# Interface mutations in a nanobody designed against magnesium chelatase

The target is magnesium chelatase from Cyanophyceae.

Target sequence: MDNWIYEDTNETFIKDEEMQKRLMNLNPHSFRKIVSTLLEMNGRGYWETSEENLDRLRELYQEVENRIEGIE

Starting nanobody, numbered sequentially along the chain: QVQLQESGGGLVQAGGSLRLSCAVSGSISDINAMGWYRQAPGKQREFVASILSDGITLYRDSVKGRFTISRDNAKNTVYLQMNSLKPEDTAVYYCNALVLRGPRGSDRYDYWGQGTQVTVSS

Backbone model:
Amino acid sequence: MDNWIYEDTNETFIKDEEMQKRLMNLNPHSFRKIVSTLLEMNGRGYWETSEENLDRLRELYQEVENRIEGIE
Amino acid sequence: QVQLQESGGGLVQAGGSLRLSCAVSGSISDINAMGWYRQAPGKQREFVASILSDGITLYRDSVKGRFTISRDNAKNTVYLQMNSLKPEDTAVYYCNALVLRGPRGSDRYDYWGQGTQVTVSS
Repeated sequence: MDNWIYEDTNETFIKDEEMQKRLMNLNPHSFRKIVSTLLEMNGRGYWETSEENLDRLRELYQEVENRIEGIE
Repeated sequence: QVQLQESGGGLVQAGGSLRLSCAVSGSISDINAMGWYRQAPGKQREFVASILSDGITLYRDSVKGRFTISRDNAKNTVYLQMNSLKPEDTAVYYCNALVLRGPRGSDRYDYWGQGTQVTVSS
């Protein structure tokens, strides 16, 4: 399922909890891919954001990992 | 293995437009993010724009509203449409691909193009 998530500002996805819930429920593997990519881009210095946003991304990564492992 | 080839750079007057292209050898679906970075003489390379595999786009604040990143999966090509160009946009623009593989994305690979020069004259 291709999603229509389109973010033309740097931090809209991270701050939209309703979108996060929808995407995690619809396709948790794609959601994990999004979150892990954002974290890796930050780790390489390719993208900068606040520590608060990074903590949110780490939290989301743990949530989606738990959901994927719970399905198995 | 991913190889990247940029094109579309050149000389343009302030207020003008250019479209950069980044042709990818290999499948774009294997790539977690494609992006554009730029480096002006005497400055560090800086982020410009990125598009993730699911279509999420990210922009540097100074280019937001002027630049648009997009992807054509049929052509394995990522574009940067650059409008309302300013002299401070002058730089070499590089295409980058980020690939994460392995358990929990532990295998992390970057691929870079050779760069294309963009020069904006006043």

All structures, gains, losses and unchanged outcomes described here come from computation rather than measurement.

## CDR2 and its contacts around target I34

The first variant, G55A+Y59W, leaves predicted binding about the same. In the starting nanobody, G55 has no consistent partner on the target, and Y59 only grazes target Y6 and N10. Both CDR2 positions are peripheral, which may explain the neutral result, although the variant cannot be placed reliably on the target. The starting design remains the template, the best design so far and the one on which the next variant is built.

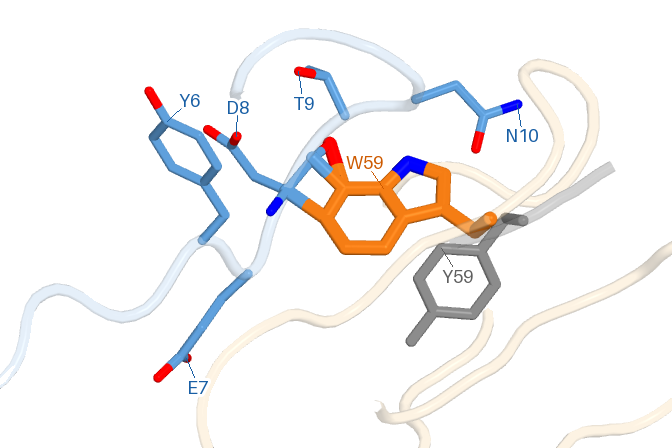
Y59W beside target residues Y6 to N10, with the old side chain in gray, the new one in orange and the target's residues in blue. Dashes in these pictures mark polar contacts in a single prediction; the text counts only contacts that most of the models share.

D54E is predicted to strengthen binding. In CDR2, D54 rests against target I34, while E54 keeps that contact and also reaches target S30. Nearby, binder I56 picks up a contact with target Y6. Glutamate carries the same charge on a side chain one methylene longer, so the benefit plausibly comes from added reach. This variant becomes the template.

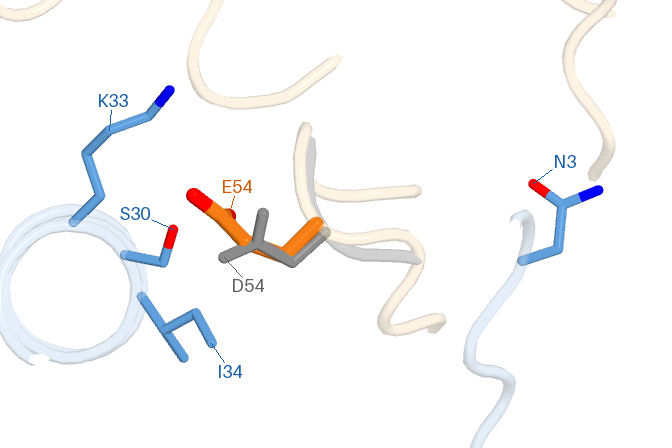
D54E with target N3, S30, K33 and I34.

E54D+Y109D gives a predicted loss. It shortens the glutamate that spans target S30 and I34, and puts a charge in place of a CDR3 tyrosine that lightly brushes target R44. The new contacts are uncertain. Undoing the previous gain could account for the result, leaving the effect of Y109D unclear, and the template keeps E54.

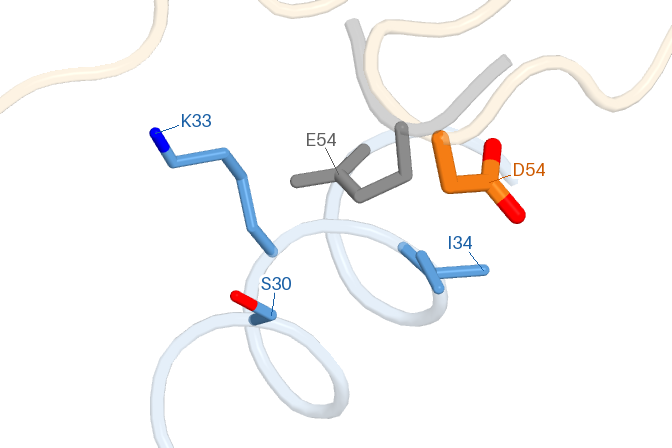
E54D with target S30, K33 and I34.

## CDR3 against target E40, R44 and Y46

L98W is predicted to weaken binding. In the template, L98 lies against target E40 and R44, whose charged groups sit on aliphatic stems that a leucine can cover. No dependable arrangement emerges for the tryptophan variant, but the much larger, rigid indole may not fit the same space.

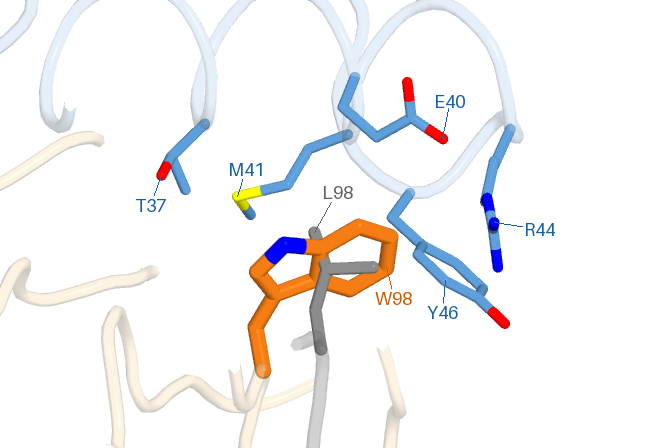
L98W among target T37, E40, M41, R44 and Y46.

For L100Y+D110Q, the predicted loss is large. Binder L100 contacts target S36 and E40, while D110 forms a salt bridge with target R44 and both touches and hydrogen-bonds to target Y46. Both replacements are larger than the residues they displace, and glutamine also removes a charge. Crowding is one possibility, but the variant's geometry is unresolved and neither mutation can be singled out.

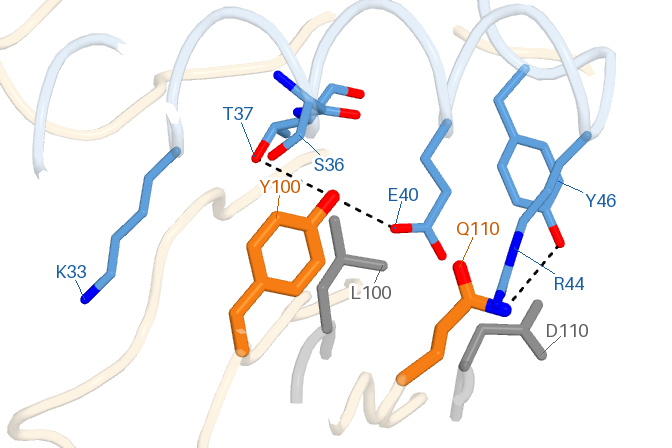
L100Y+D110Q with target S36, E40, R44 and Y46 and their neighbours.

## CDR2 and adjacent positions along target I34 to M41

L52G+T57G leads to a predicted loss. Binder L52 covers a largely nonpolar helical patch formed by target I34, T37 and L38. Binder T57 hydrogen-bonds to the backbone of target Y6 and, through its own backbone, to target T9. The variant has no trustworthy modelled interface. Two glycines remove both side chains and may also loosen CDR2, so either position could contribute.

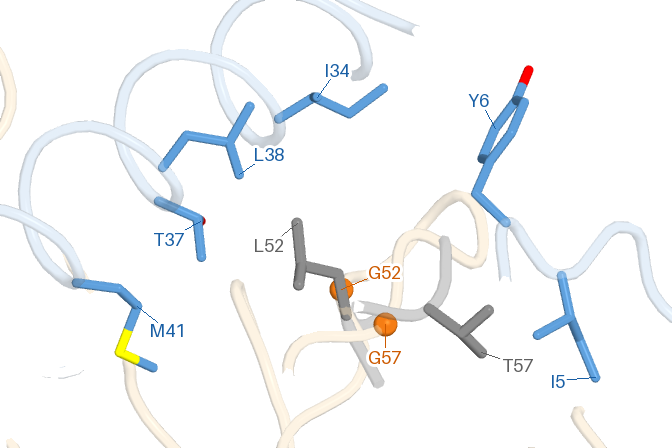
L52G+T57G with target I5, Y6, I34, T37, L38 and M41.

A33M+N96Y is predicted to weaken binding greatly. The original residues make only glancing contacts, A33 in CDR1 with target T37 and M41, and N96 in CDR3 with target Y46. Where the replacements sit cannot be established. A light contact need not mean spare room, and one or both bulky side chains may hold the surfaces apart.

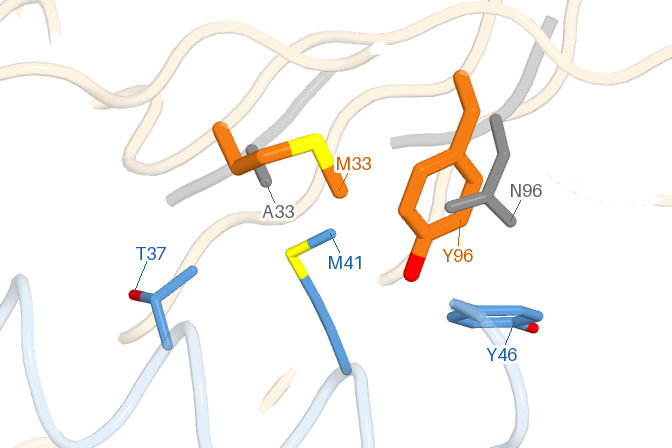
A33M+N96Y near target T37, M41 and Y46.

A predicted loss follows from E54S. Serine still touches target I34, but exchanges the contact with target S30 for one with target W4. Together with the comparison between aspartate and glutamate, this suggests that shorter side chains serve this position less well because they fail to reach target S30. Removing the charge may contribute too.

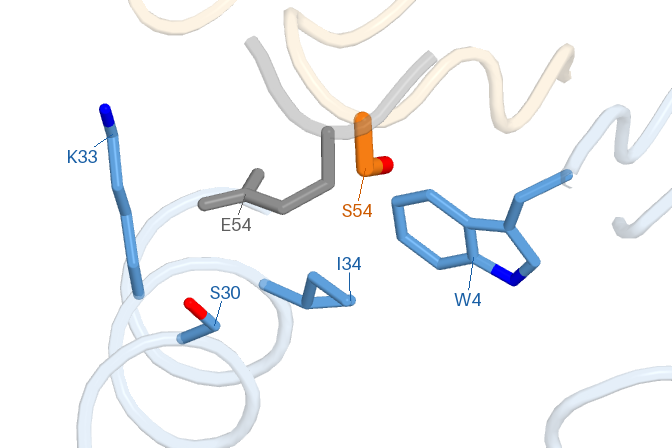
E54S with target W4, S30, K33 and I34.

L58R produces a large predicted loss. In the template, this CDR2 leucine nestles among target T9, L38, M41 and W47, a mostly hydrophobic group. The arginine variant cannot be positioned with confidence. A likely difficulty is that its long side chain would bring a charge into surroundings that offer little compensation for lost water.

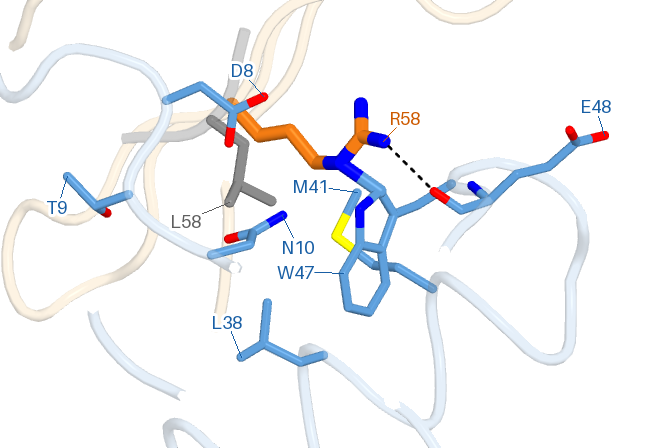
L58R with target T9, L38, M41 and W47 and surrounding residues.

## The target Y46 loop and the helical patch at I34

D110E is predicted to weaken binding. Like the aspartate, E110 forms a salt bridge with target R44 and lies against target Y46 with a hydrogen bond to it. The one contact lost is elsewhere, a hydrogen bond from binder S53 to target K33. The local contacts do not explain the result, though accommodating a longer side chain might subtly alter how the nanobody sits.

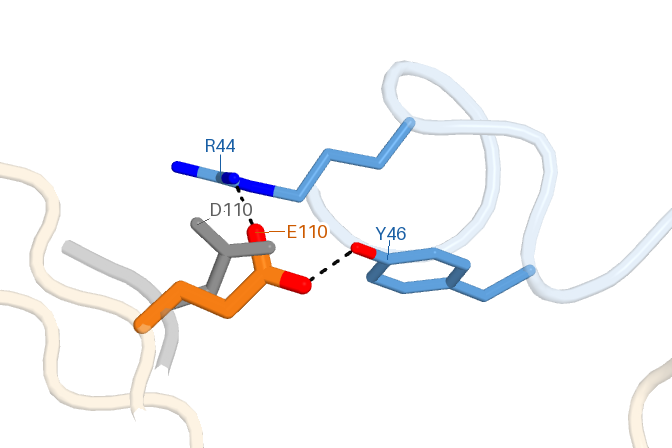
D110E beside target R44 and Y46.

With L52A, the predicted loss is large. The methyl group of alanine is unlikely to cover target I34, T37 and L38 as leucine does, and no convincing bound arrangement is found. Because this mutation is made alone, it points directly to the importance of the L52 side chain, probably through burial of nonpolar surface on the target helix.

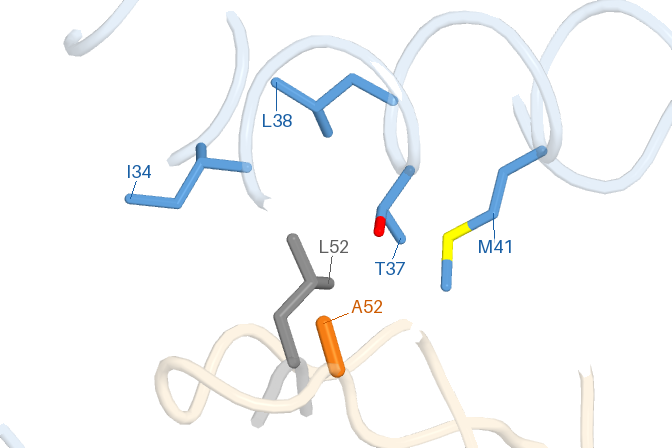
L52A facing target I34, T37, L38 and M41.

D110K is predicted to weaken binding sharply. The aspartate that pairs with target R44 and hydrogen-bonds to target Y46 gives way to a long, positively charged side chain whose contacts remain undetermined. Repulsion from target R44 is plausible. So is a penalty for length, since glutamate also fares worse here despite keeping the negative charge.

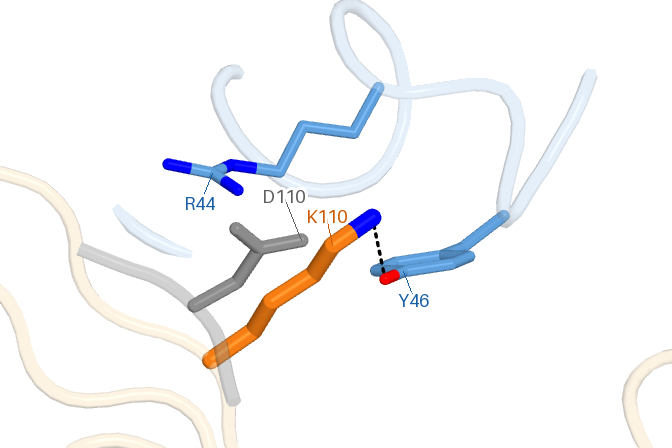
D110K beside target R44 and Y46.

E54H+N96I results in a predicted loss. Histidine replaces the flexible glutamate lying against target S30 and I34, and isoleucine replaces an asparagine that just meets target Y46. The modelled complex is too uncertain to show what either does. The outcome fits a preference for glutamate at position 54, but N96I may share responsibility. The template still carries only D54E.

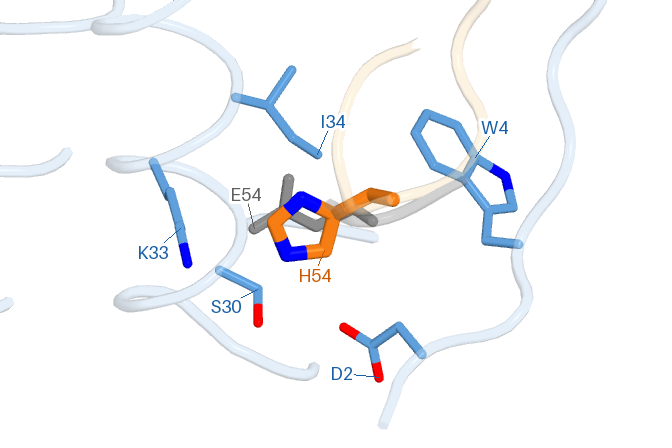
E54H with target D2, W4, S30, K33 and I34.

S29G+D110S yields a predicted gain. In CDR1, S29 skims target K33, whereas G29 has no persistent contact. In CDR3, S110 keeps both the hydrogen bond and the close contact with target Y46 but gives up the salt bridge to target R44. The hydrogen bond from binder S53 to target K33 and the contact of binder I56 with target Y6 also disappear.

These contact losses do not account for the improvement, and neither mutation is tested alone. The result does indicate that this salt bridge is dispensable in the model. A short polar residue facing target Y46 would be a preference consistent with all the variants at position 110. Both mutations enter the template.

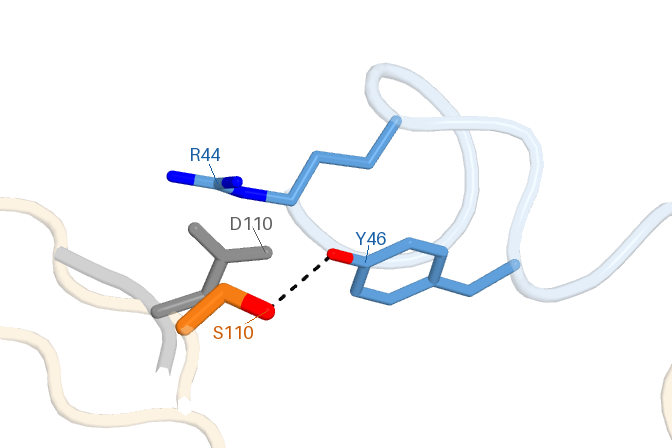
D110S beside target R44 and Y46.

## The CDR2 face from target K33 to W47

S53L+V99G is predicted to strengthen binding. In the template, S53 makes only marginal contact with target K33, while L53 settles against both target K33 and I34. Binder E54 gains a contact with target L23 and a hydrogen bond to target N27, and framework D61 now meets target T9. Binder N32 loses its hydrogen bond to target T37.

Leucine plausibly extends the nonpolar surface of CDR2 across the lysine stem and the adjacent isoleucine. Position 99 has no stable target contact as either valine or glycine, but it could influence the shape of CDR3, so the gain belongs to the pair. Both mutations are carried forward.

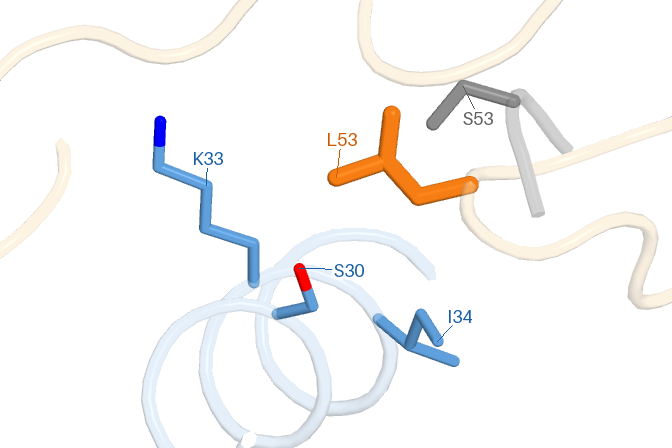
S53L with target S30, K33 and I34.

L58F brings a large predicted loss. In the current template, L58 contacts target L38 and W47. F58 instead contacts target T9 and L38, and the nanobody shifts on the target. Binder N32 parts from target T37, L52 from target L38, and L53 from target K33.

New contacts of binder I56 with target Y6 and S110 with target R44 do not compensate, nor does a salt bridge from binder R104 to target E69. Since both arginine and phenylalanine fare badly, this site appears to select for the size and shape of leucine, with hydrophobicity alone being insufficient.

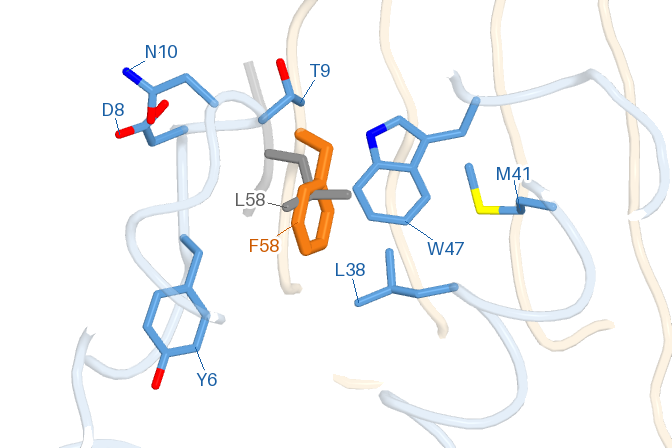
L58F with target Y6, T9, L38, M41 and W47 and nearby residues.

D30W+S50Y is predicted to weaken binding substantially. Binder D30 in CDR1 lies at the edge of contact with target K33, as does S50 in CDR2 with target M41. The variant gives no reliable picture of the complex. As with A33M+N96Y, large side chains at lightly contacting positions may crowd the interface, though their separate effects are unknown. The template is unchanged.

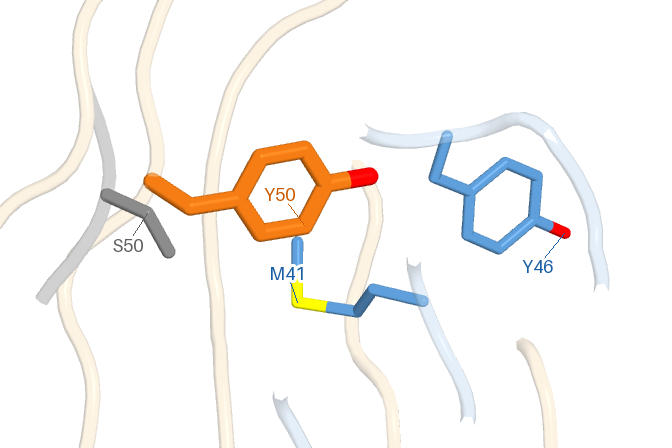
S50Y near target M41 and Y46.

## The interface as a whole

The best design overall is S29G+S53L+D54E+V99G+D110S. It shows a large predicted gain over the starting nanobody, and its interface is modelled with moderate confidence.

Final nanobody sequence: QVQLQESGGGLVQAGGSLRLSCAVSGSIGDINAMGWYRQAPGKQREFVASILLEGITLYRDSVKGRFTISRDNAKNTVYLQMNSLKPEDTAVYYCNALGLRGPRGSDRYSYWGQGTQVTVSS

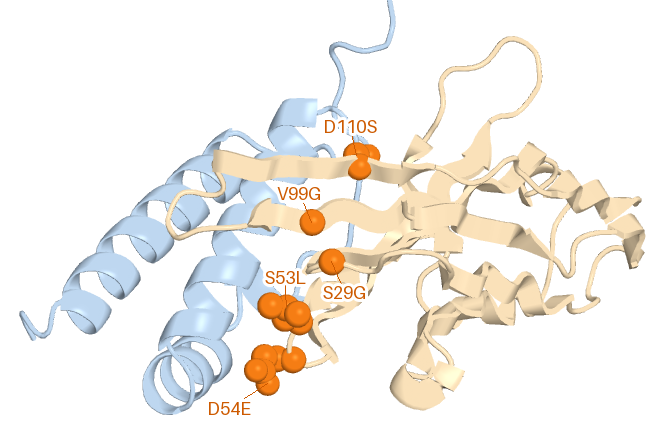
The whole final complex, with the target in pale blue, the binder in pale orange and the side chains that differ from the start as orange spheres.

The predictions favor an aliphatic CDR2 surface against the target's nonpolar patches. Binder L52 covers target I34, T37 and L38, and L58 fits against target L38 and W47. These two leucines have the clearest support from single mutations. Binder L53 and I56 surround target I34, also contacting target K33 and F13, respectively. At the rim, position 54 favors the reach of glutamate, which in the final model hydrogen-bonds to target N27 and S30.

On the CDR3 side, binder L98 and L100 lie along the target helix around E40, and leucine is preferred to tryptophan at position 98. Binder R108 and R104 form salt bridges with target E40 and E65, respectively, although no variant tests them. Target Y46 is enclosed by framework Y37, R45 and W112 together with binder S110. Position 110 appears to suit a short hydrogen-bonding side chain, which need not be charged.

The predictions disfavor trimming L52, placing a charged or aromatic residue at 58, shortening E54, and lengthening the side chain at 110, especially with a positive charge. Paired bulky replacements at binder positions 33 and 96, or 30 and 50, are also best avoided. What they favor is a close-fitting, leucine-rich core, bordered by polar side chains whose lengths match their partners on the target.